The target was Phenol hydroxylase P5 protein.

Target sequence: MSKLIFENNDEEIELEVGASIAEVCEEQGVPFACTEGVCGTCVIEVVEGEDNLTDPTQEEEDFLGPGVTDERLACQCRIKDGTVKVRF

Starting minibinder: SRIMRLLNKLLKGASKEAAEIFIKFYEAAKKNRHQAKLYKRVHERFYKNGKAPKKMTLEKVKIMIELLEEIIKHQ

Predicted starting complex, target first:
Amino acid sequence: MSKLIFENNDEEIELEVGASIAEVCEEQGVPFACTEGVCGTCVIEVVEGEDNLTDPTQEEEDFLGPGVTDERLACQCRIKDGTVKVRF
Amino acid sequence: SRIMRLLNKLLKGASKEAAEIFIKFYEAAKKNRHQAKLYKRVHERFYKNGKAPKKMTLEKVKIMIELLEEIIKHQ
């Protein structure tokens, strides 16, 4: 089991290993103007656990820059394992 | 107001799809100071590199940065 924590309100959500974080982020109030990773409205900050998210997608690298892992597009992220804490 | 003038400049000439995205940025930034700062930082990175997201021009990136700065200032 993996855990996603929102620093905004200290909400902790359990997720299956490999699960997308998009739906949970949207339920918590992260804006989604699109789901394809091209608009950037769903950008979030990763406070802890950068290595516990899947590698940035090409869409994320195009939008946020290559090698950027402390900011992610919520619509593009899956949780690999462990705990991730985010803020928006 | 300056915010409304900047928003109108951003929307000028935008396709319906682009305008909806710009409005979503504006609405989110108005409600959440941290989100506004994230959006500004990302667009500043684009501008520094002479690039723009899909659906924007470099001119629109600069306007977005100015808009976000004004929103942050008034929070």

All structures and binding outcomes here were computed, not measured in the lab.

## Gln35 to Leu, Lys54 to Arg

Modeling suggested that swapping the binder's Gln35 to Leu and Lys54 to Arg greatly loosened binding relative to the start. Gln35, on helix 3, had hydrogen-bonded to the backbone of target Val43 and rested against target Phe88, while loop residue Lys54 had no lasting contact. The variant could not be placed reliably on the target. Losing the glutamine seemed the likelier cause, though the pair did not isolate it.

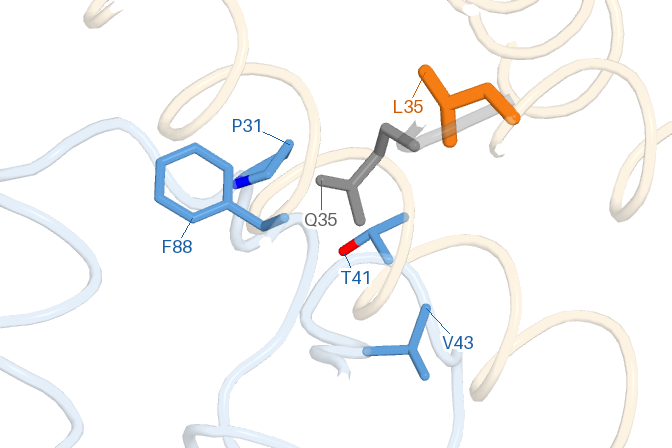
Gln35 to Leu, overlaid on the earlier design's pose, with the old side chain gray, the new one orange, and target Pro31, Thr41, Val43 and Phe88 blue. In every panel, a dashed line is a polar contact in that particular model; the discussion ignores those that don't recur across predictions.

## Gln35 to Ala

For Gln35 to Ala alone, the prediction was sharply reduced binding. Again no dependable binding position emerged. A methyl group can neither span glutamine's distance nor form its hydrogen bond, which suggested that this side chain helped anchor helix 3.

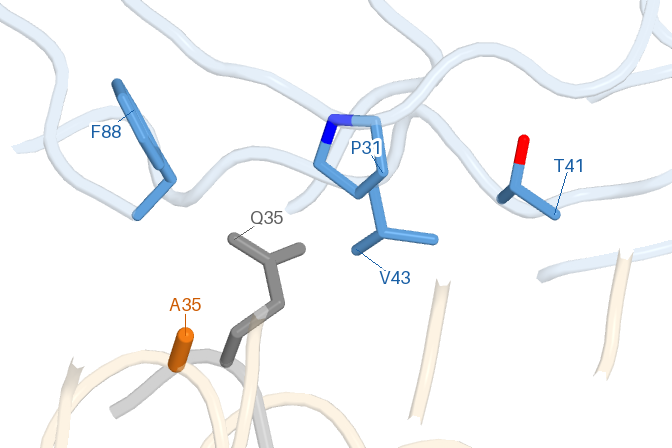
Gln35 to Ala, with target Pro31, Thr41, Val43 and Phe88.

## Phe25 to Asn

The Phe25 to Asn variant underperformed the start in predicted binding. On helix 2, the ring had covered target Cys39, Gly40 and Thr41. Asparagine hydrogen-bonded to Thr41 but left the other two, apparently a poor trade for broad contact with this loop.

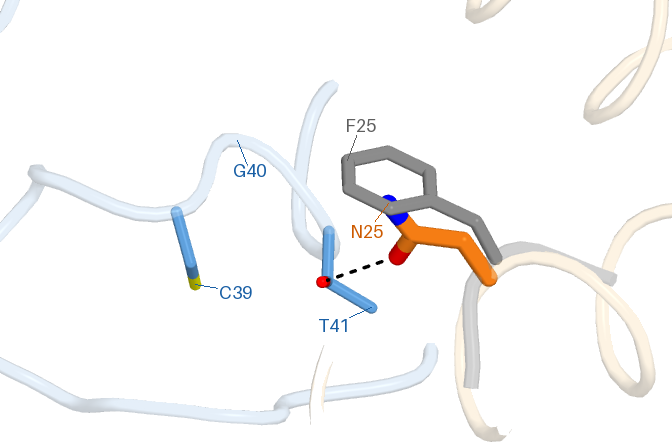
Phe25 to Asn, beside target Cys39, Gly40 and Thr41.

## Phe46 to Glu

With Phe46 to Glu, the binder was expected to roughly match the start. This helix 3 position still lay against target Phe63, so the ring appeared dispensable. Target Glu45 gained a salt bridge with binder Arg41 and lost contact with binder Leu38. The swap was not kept.

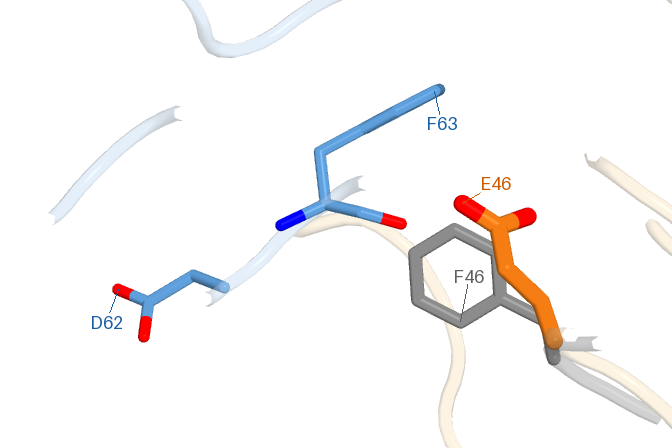
Phe46 to Glu, near target Asp62 and Phe63.

## Gln35 to Tyr

The modeled complex suggested that Gln35 to Tyr loosened binding. Tyrosine gave up the bond to target Val43 and the contact with Phe88, instead touching Pro31, Thr41 and Val43 and bonding to the Thr41 backbone. Binder Phe25 lost its hold on target Gly40 and Thr41, so the bulky ring may have fitted at its neighbors' expense.

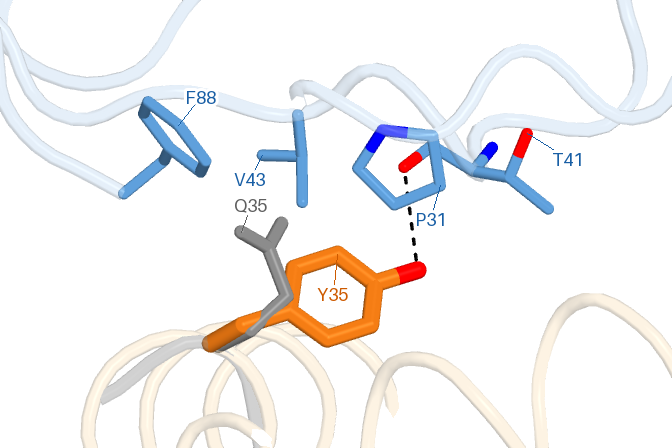
Gln35 to Tyr, among target Pro31, Thr41, Val43 and Phe88.

## Gln35 to Asn

The predicted call on Gln35 to Asn was a large loss of binding. Asparagine kept the amide but, one carbon shorter, only grazed target Pro31 and Phe88 and missed the Val43 backbone. Similar chemistry seemed of little use without the reach.

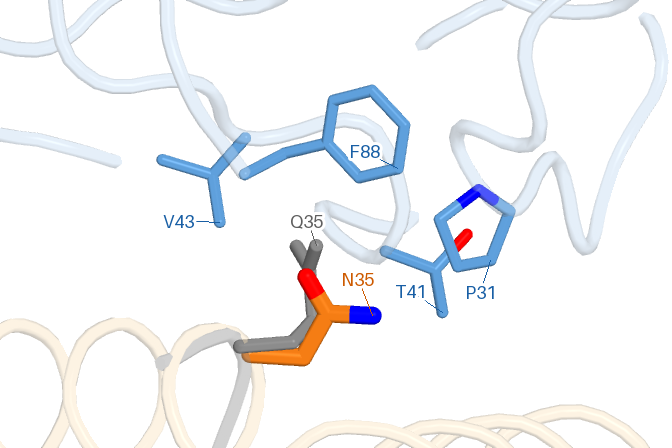
Gln35 to Asn, with target Pro31, Thr41, Val43 and Phe88.

## Phe46 to Asp

The Phe46 to Asp variant paralleled the start in computed binding and was not adopted. Aspartate hardly reached target Phe63, where the ring had rested. New polar links, from binder Arg41 to target Glu45 and from binder Lys51 to the backbone of target Asp62, may have offset any loss.

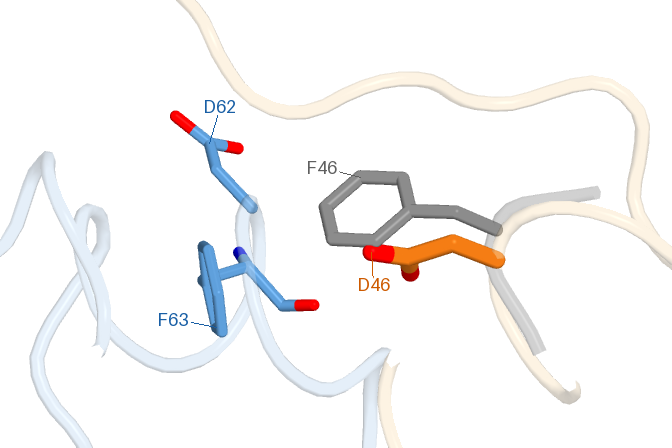
Phe46 to Asp, near target Asp62 and Phe63.

## Tyr39 to Leu, Phe46 to Tyr

Pairing Tyr39 to Leu with Phe46 to Tyr left the start as much the better predicted binder. Tyr39, on helix 3, had lain against target Thr41 and Val43 and hydrogen-bonded to the Thr41 backbone; leucine retained only Val43. Binder Tyr46 still met target Phe63. Since position 46 had tolerated harsher changes, suspicion fell on position 39, though neither swap was tried alone.

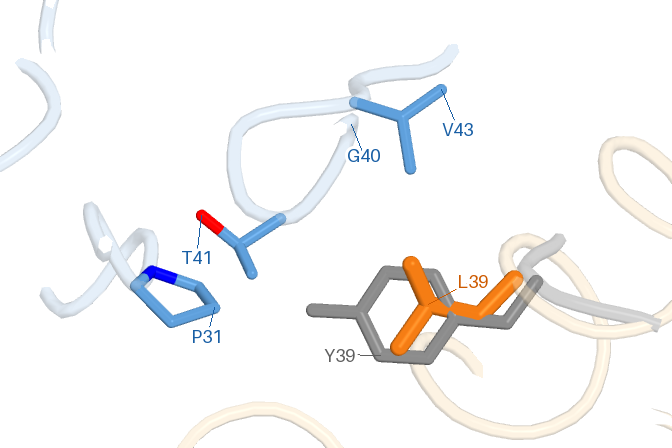
Tyr39 to Leu, with target Pro31, Gly40, Thr41 and Val43.

## Lys24 to Val

In the model, Lys24 to Val greatly tightened binding, and this variant became the working design. On helix 2, valine kept lysine's contacts with target Ala33 and Thr41 but dropped Pro31, while binder Ile21 now also reached Ala33. A compact, uncharged side chain probably suited this largely nonpolar patch better than a long, charged one.

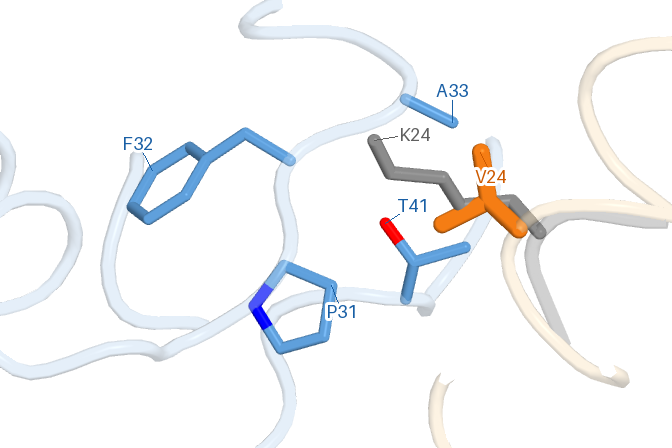
Lys24 to Val, beside target Pro31, Phe32, Ala33 and Thr41.

## Leu38 to Phe

For Leu38 to Phe, the prediction was far weaker binding than the working design. The helix 3 leucine had fitted against target Val43, Ile44 and Glu71; the ring exchanged Ile44 for Glu45. Binder Val42 lost target Leu64, and binder Arg45 lost its salt bridge to target Glu71 while gaining a bond to the Phe63 backbone. The extra bulk likely disturbed how the helix sat.

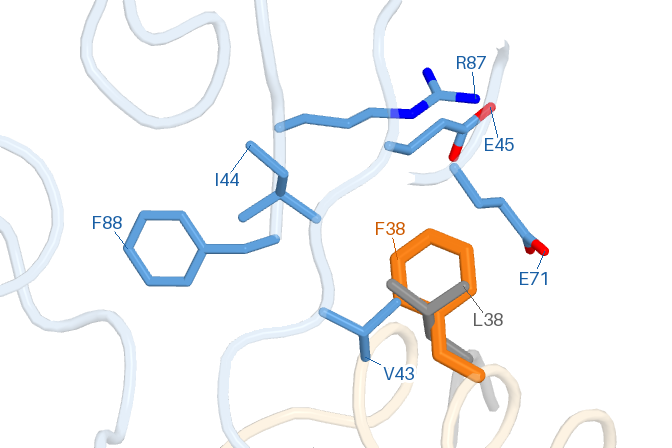
Leu38 to Phe, among target Val43, Ile44, Glu45 and Glu71.

## Phe25 to Tyr

The Phe25 to Tyr variant outperformed the working design in predicted binding and replaced it. Phenylalanine had been touching target Gly40 and Thr41. Tyrosine also covered Cys39 and hydrogen-bonded to the backbones of Cys39 and Thr41. Its hydroxyl apparently satisfied exposed polar groups on the loop without sacrificing the ring's contact.

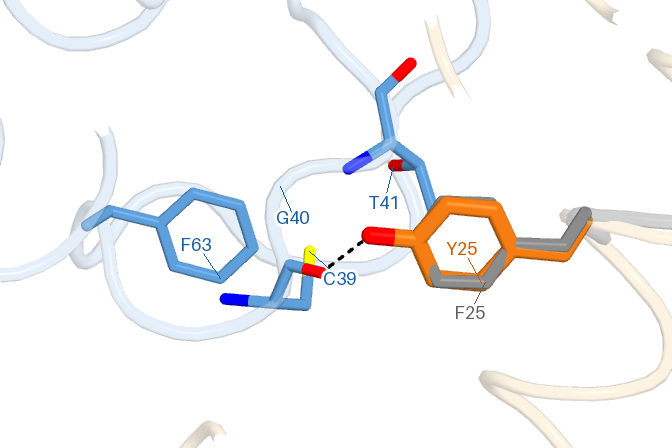
Phe25 to Tyr, with target Cys39, Gly40, Thr41 and Phe63.

## Lys40 to Leu, Lys55 to Phe

With Lys40 to Leu and Lys55 to Phe, the working design was expected to be surpassed as a binder, and both swaps were carried forward. Neither lysine had engaged the target consistently, nor did Leu40 on helix 3. Phe55, in a binder loop, reached target Cys39, while binder Leu38 lost target Glu71. The added nonpolar contact could explain the gain, but Leu40 might also have steadied the helix.

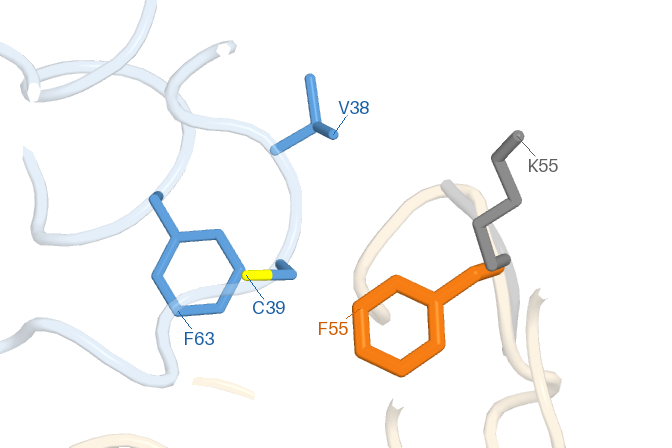
Lys55 to Phe, near target Val38, Cys39 and Phe63.

## Leu38 to Arg

The modeled complex indicated that Leu38 to Arg loosened binding. Leucine had contacted target Val43, Ile44 and Glu45. Arginine formed a salt bridge with Glu45 and reached Phe88, but left Ile44 and approached the target's positive Arg87. Binder His34 also lost its contacts with target Glu45, Arg87 and Phe88. Repulsion and crowding probably outweighed the new bridge.

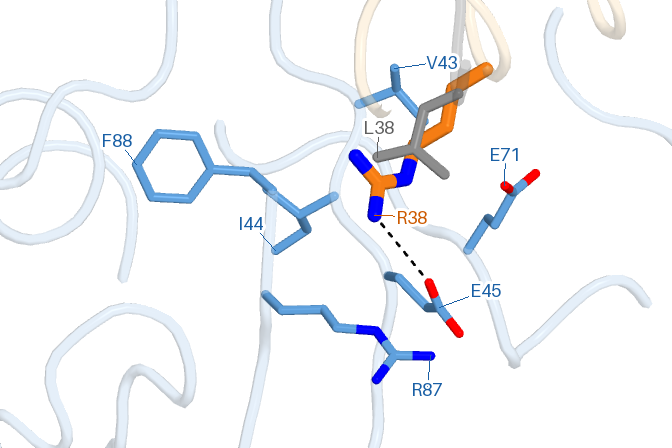
Leu38 to Arg, among target Val43, Ile44, Glu45, Arg87 and Phe88.

## Tyr25 to Ser, Phe46 to Leu

The computed verdict on Tyr25 to Ser with Phe46 to Leu was reduced binding. Serine merely brushed target Thr41, giving up tyrosine's coverage of the loop and its bond to Cys39. Binder Leu46 stayed against target Phe63. The missing ring at position 25 was the likelier cause, in line with the earlier asparagine variant there.

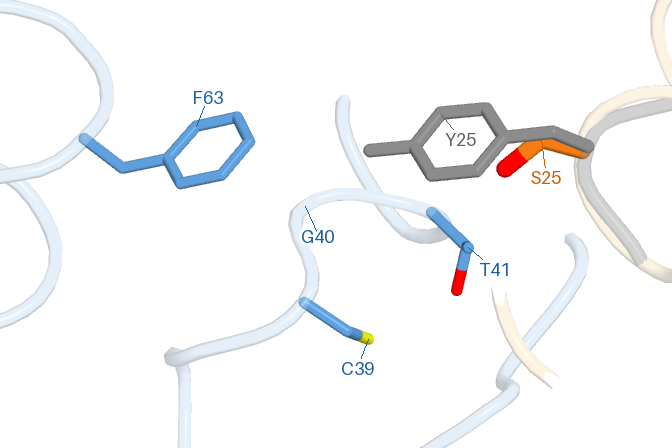
Tyr25 to Ser, with target Cys39, Gly40, Thr41 and Phe63.

## Val24 to Ala, Phe46 to Gln

The variant with Val24 to Ala and Phe46 to Gln ran about level with the working design in predicted binding and was not kept. Alanine only skimmed target Ala33 and Thr41, while glutamine traded the ring's contact with target Phe63 for a bond to its backbone. Unless the swaps offset each other, the earlier gain at position 24 may have owed more to removing lysine than to adding valine.

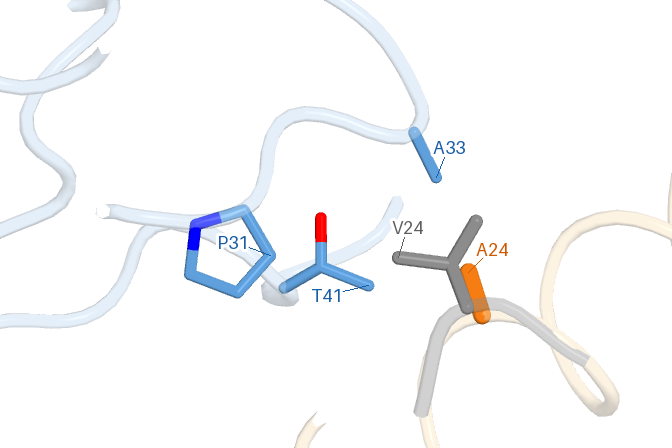
Val24 to Ala, beside target Pro31, Ala33 and Thr41.

## Gln35 to Met

With Gln35 to Met, the working design was roughly matched in modeled binding, and glutamine stayed. Methionine lacked the backbone hydrogen bond but settled against target Pro31, Val43 and Phe88, while binder Asn32 lost its bond to Phe88. A long, flexible side chain could apparently compensate through nonpolar contact.

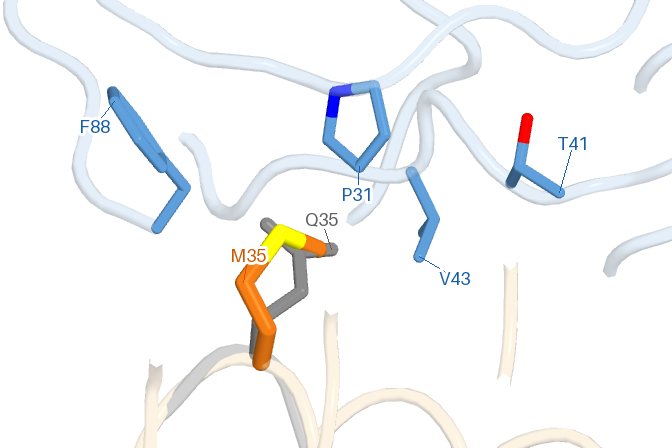
Gln35 to Met, with target Pro31, Thr41, Val43 and Phe88.

## Leu38 to Ile, Arg45 to Leu

Modeling suggested that Leu38 to Ile with Arg45 to Leu severely loosened binding. Isoleucine kept target Val43 but lost Ile44 and Glu45. Further along helix 3, Leu45 scarcely met target Leu64, forfeiting arginine's bond to that backbone and its salt bridge with target Glu71. Binder Val42 also lost Leu64. Either swap, or both, could have been responsible.

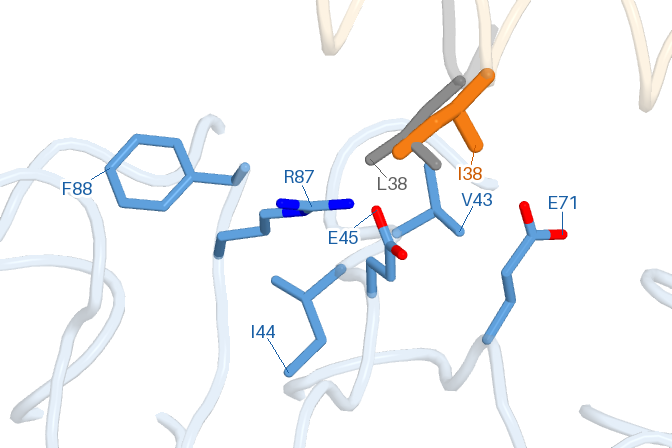
Leu38 to Ile, among target Val43, Ile44, Glu45 and Glu71.

## What the predictions favored

The best design combined Lys24 to Val, Phe25 to Tyr, Lys40 to Leu and Lys55 to Phe. It was predicted to bind far better than the start, with a confidently modeled interface.

Final sequence: SRIMRLLNKLLKGASKEAAEIFIVYYEAAKKNRHQAKLYLRVHERFYKNGKAPKFMTLEKVKIMIELLEEIIKHQ

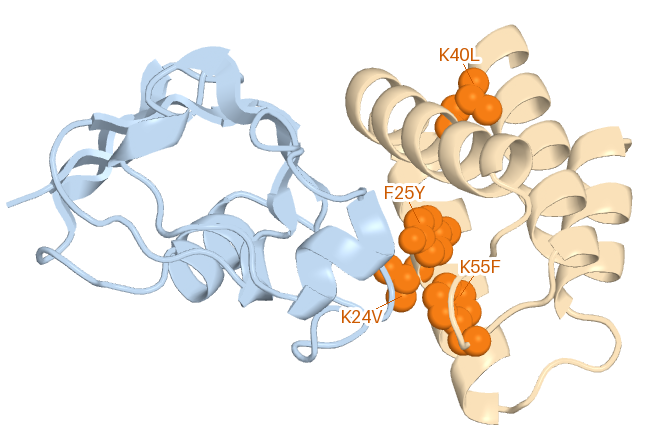
The final complex, with the target pale blue, the binder pale orange, and side chains that differ from the start as orange spheres.

On binder helix 2, the predictions favored a small nonpolar residue over lysine at position 24, facing target Ala33 and Thr41. At position 25 they favored tyrosine, which both covered the target's Cys39 to Thr41 loop and bonded to its backbone. Binder Leu40 and Phe55 helped as a pair, with only Phe55 in steady contact with the target.

On helix 3, they favored a long, flexible glutamine or methionine at position 35, reaching target Val43 and Phe88, and leucine at position 38, against target Val43 and Ile44. Binder Tyr39, bonded to target Thr41, and binder Arg45, paired with target Glu71, looked worth preserving, though that evidence came from double swaps. Position 46 was permissive, accepting even acidic residues.

The predictions argued against small polar residues at position 25, shortened or aromatic side chains at position 35, and added bulk or positive charge at position 38.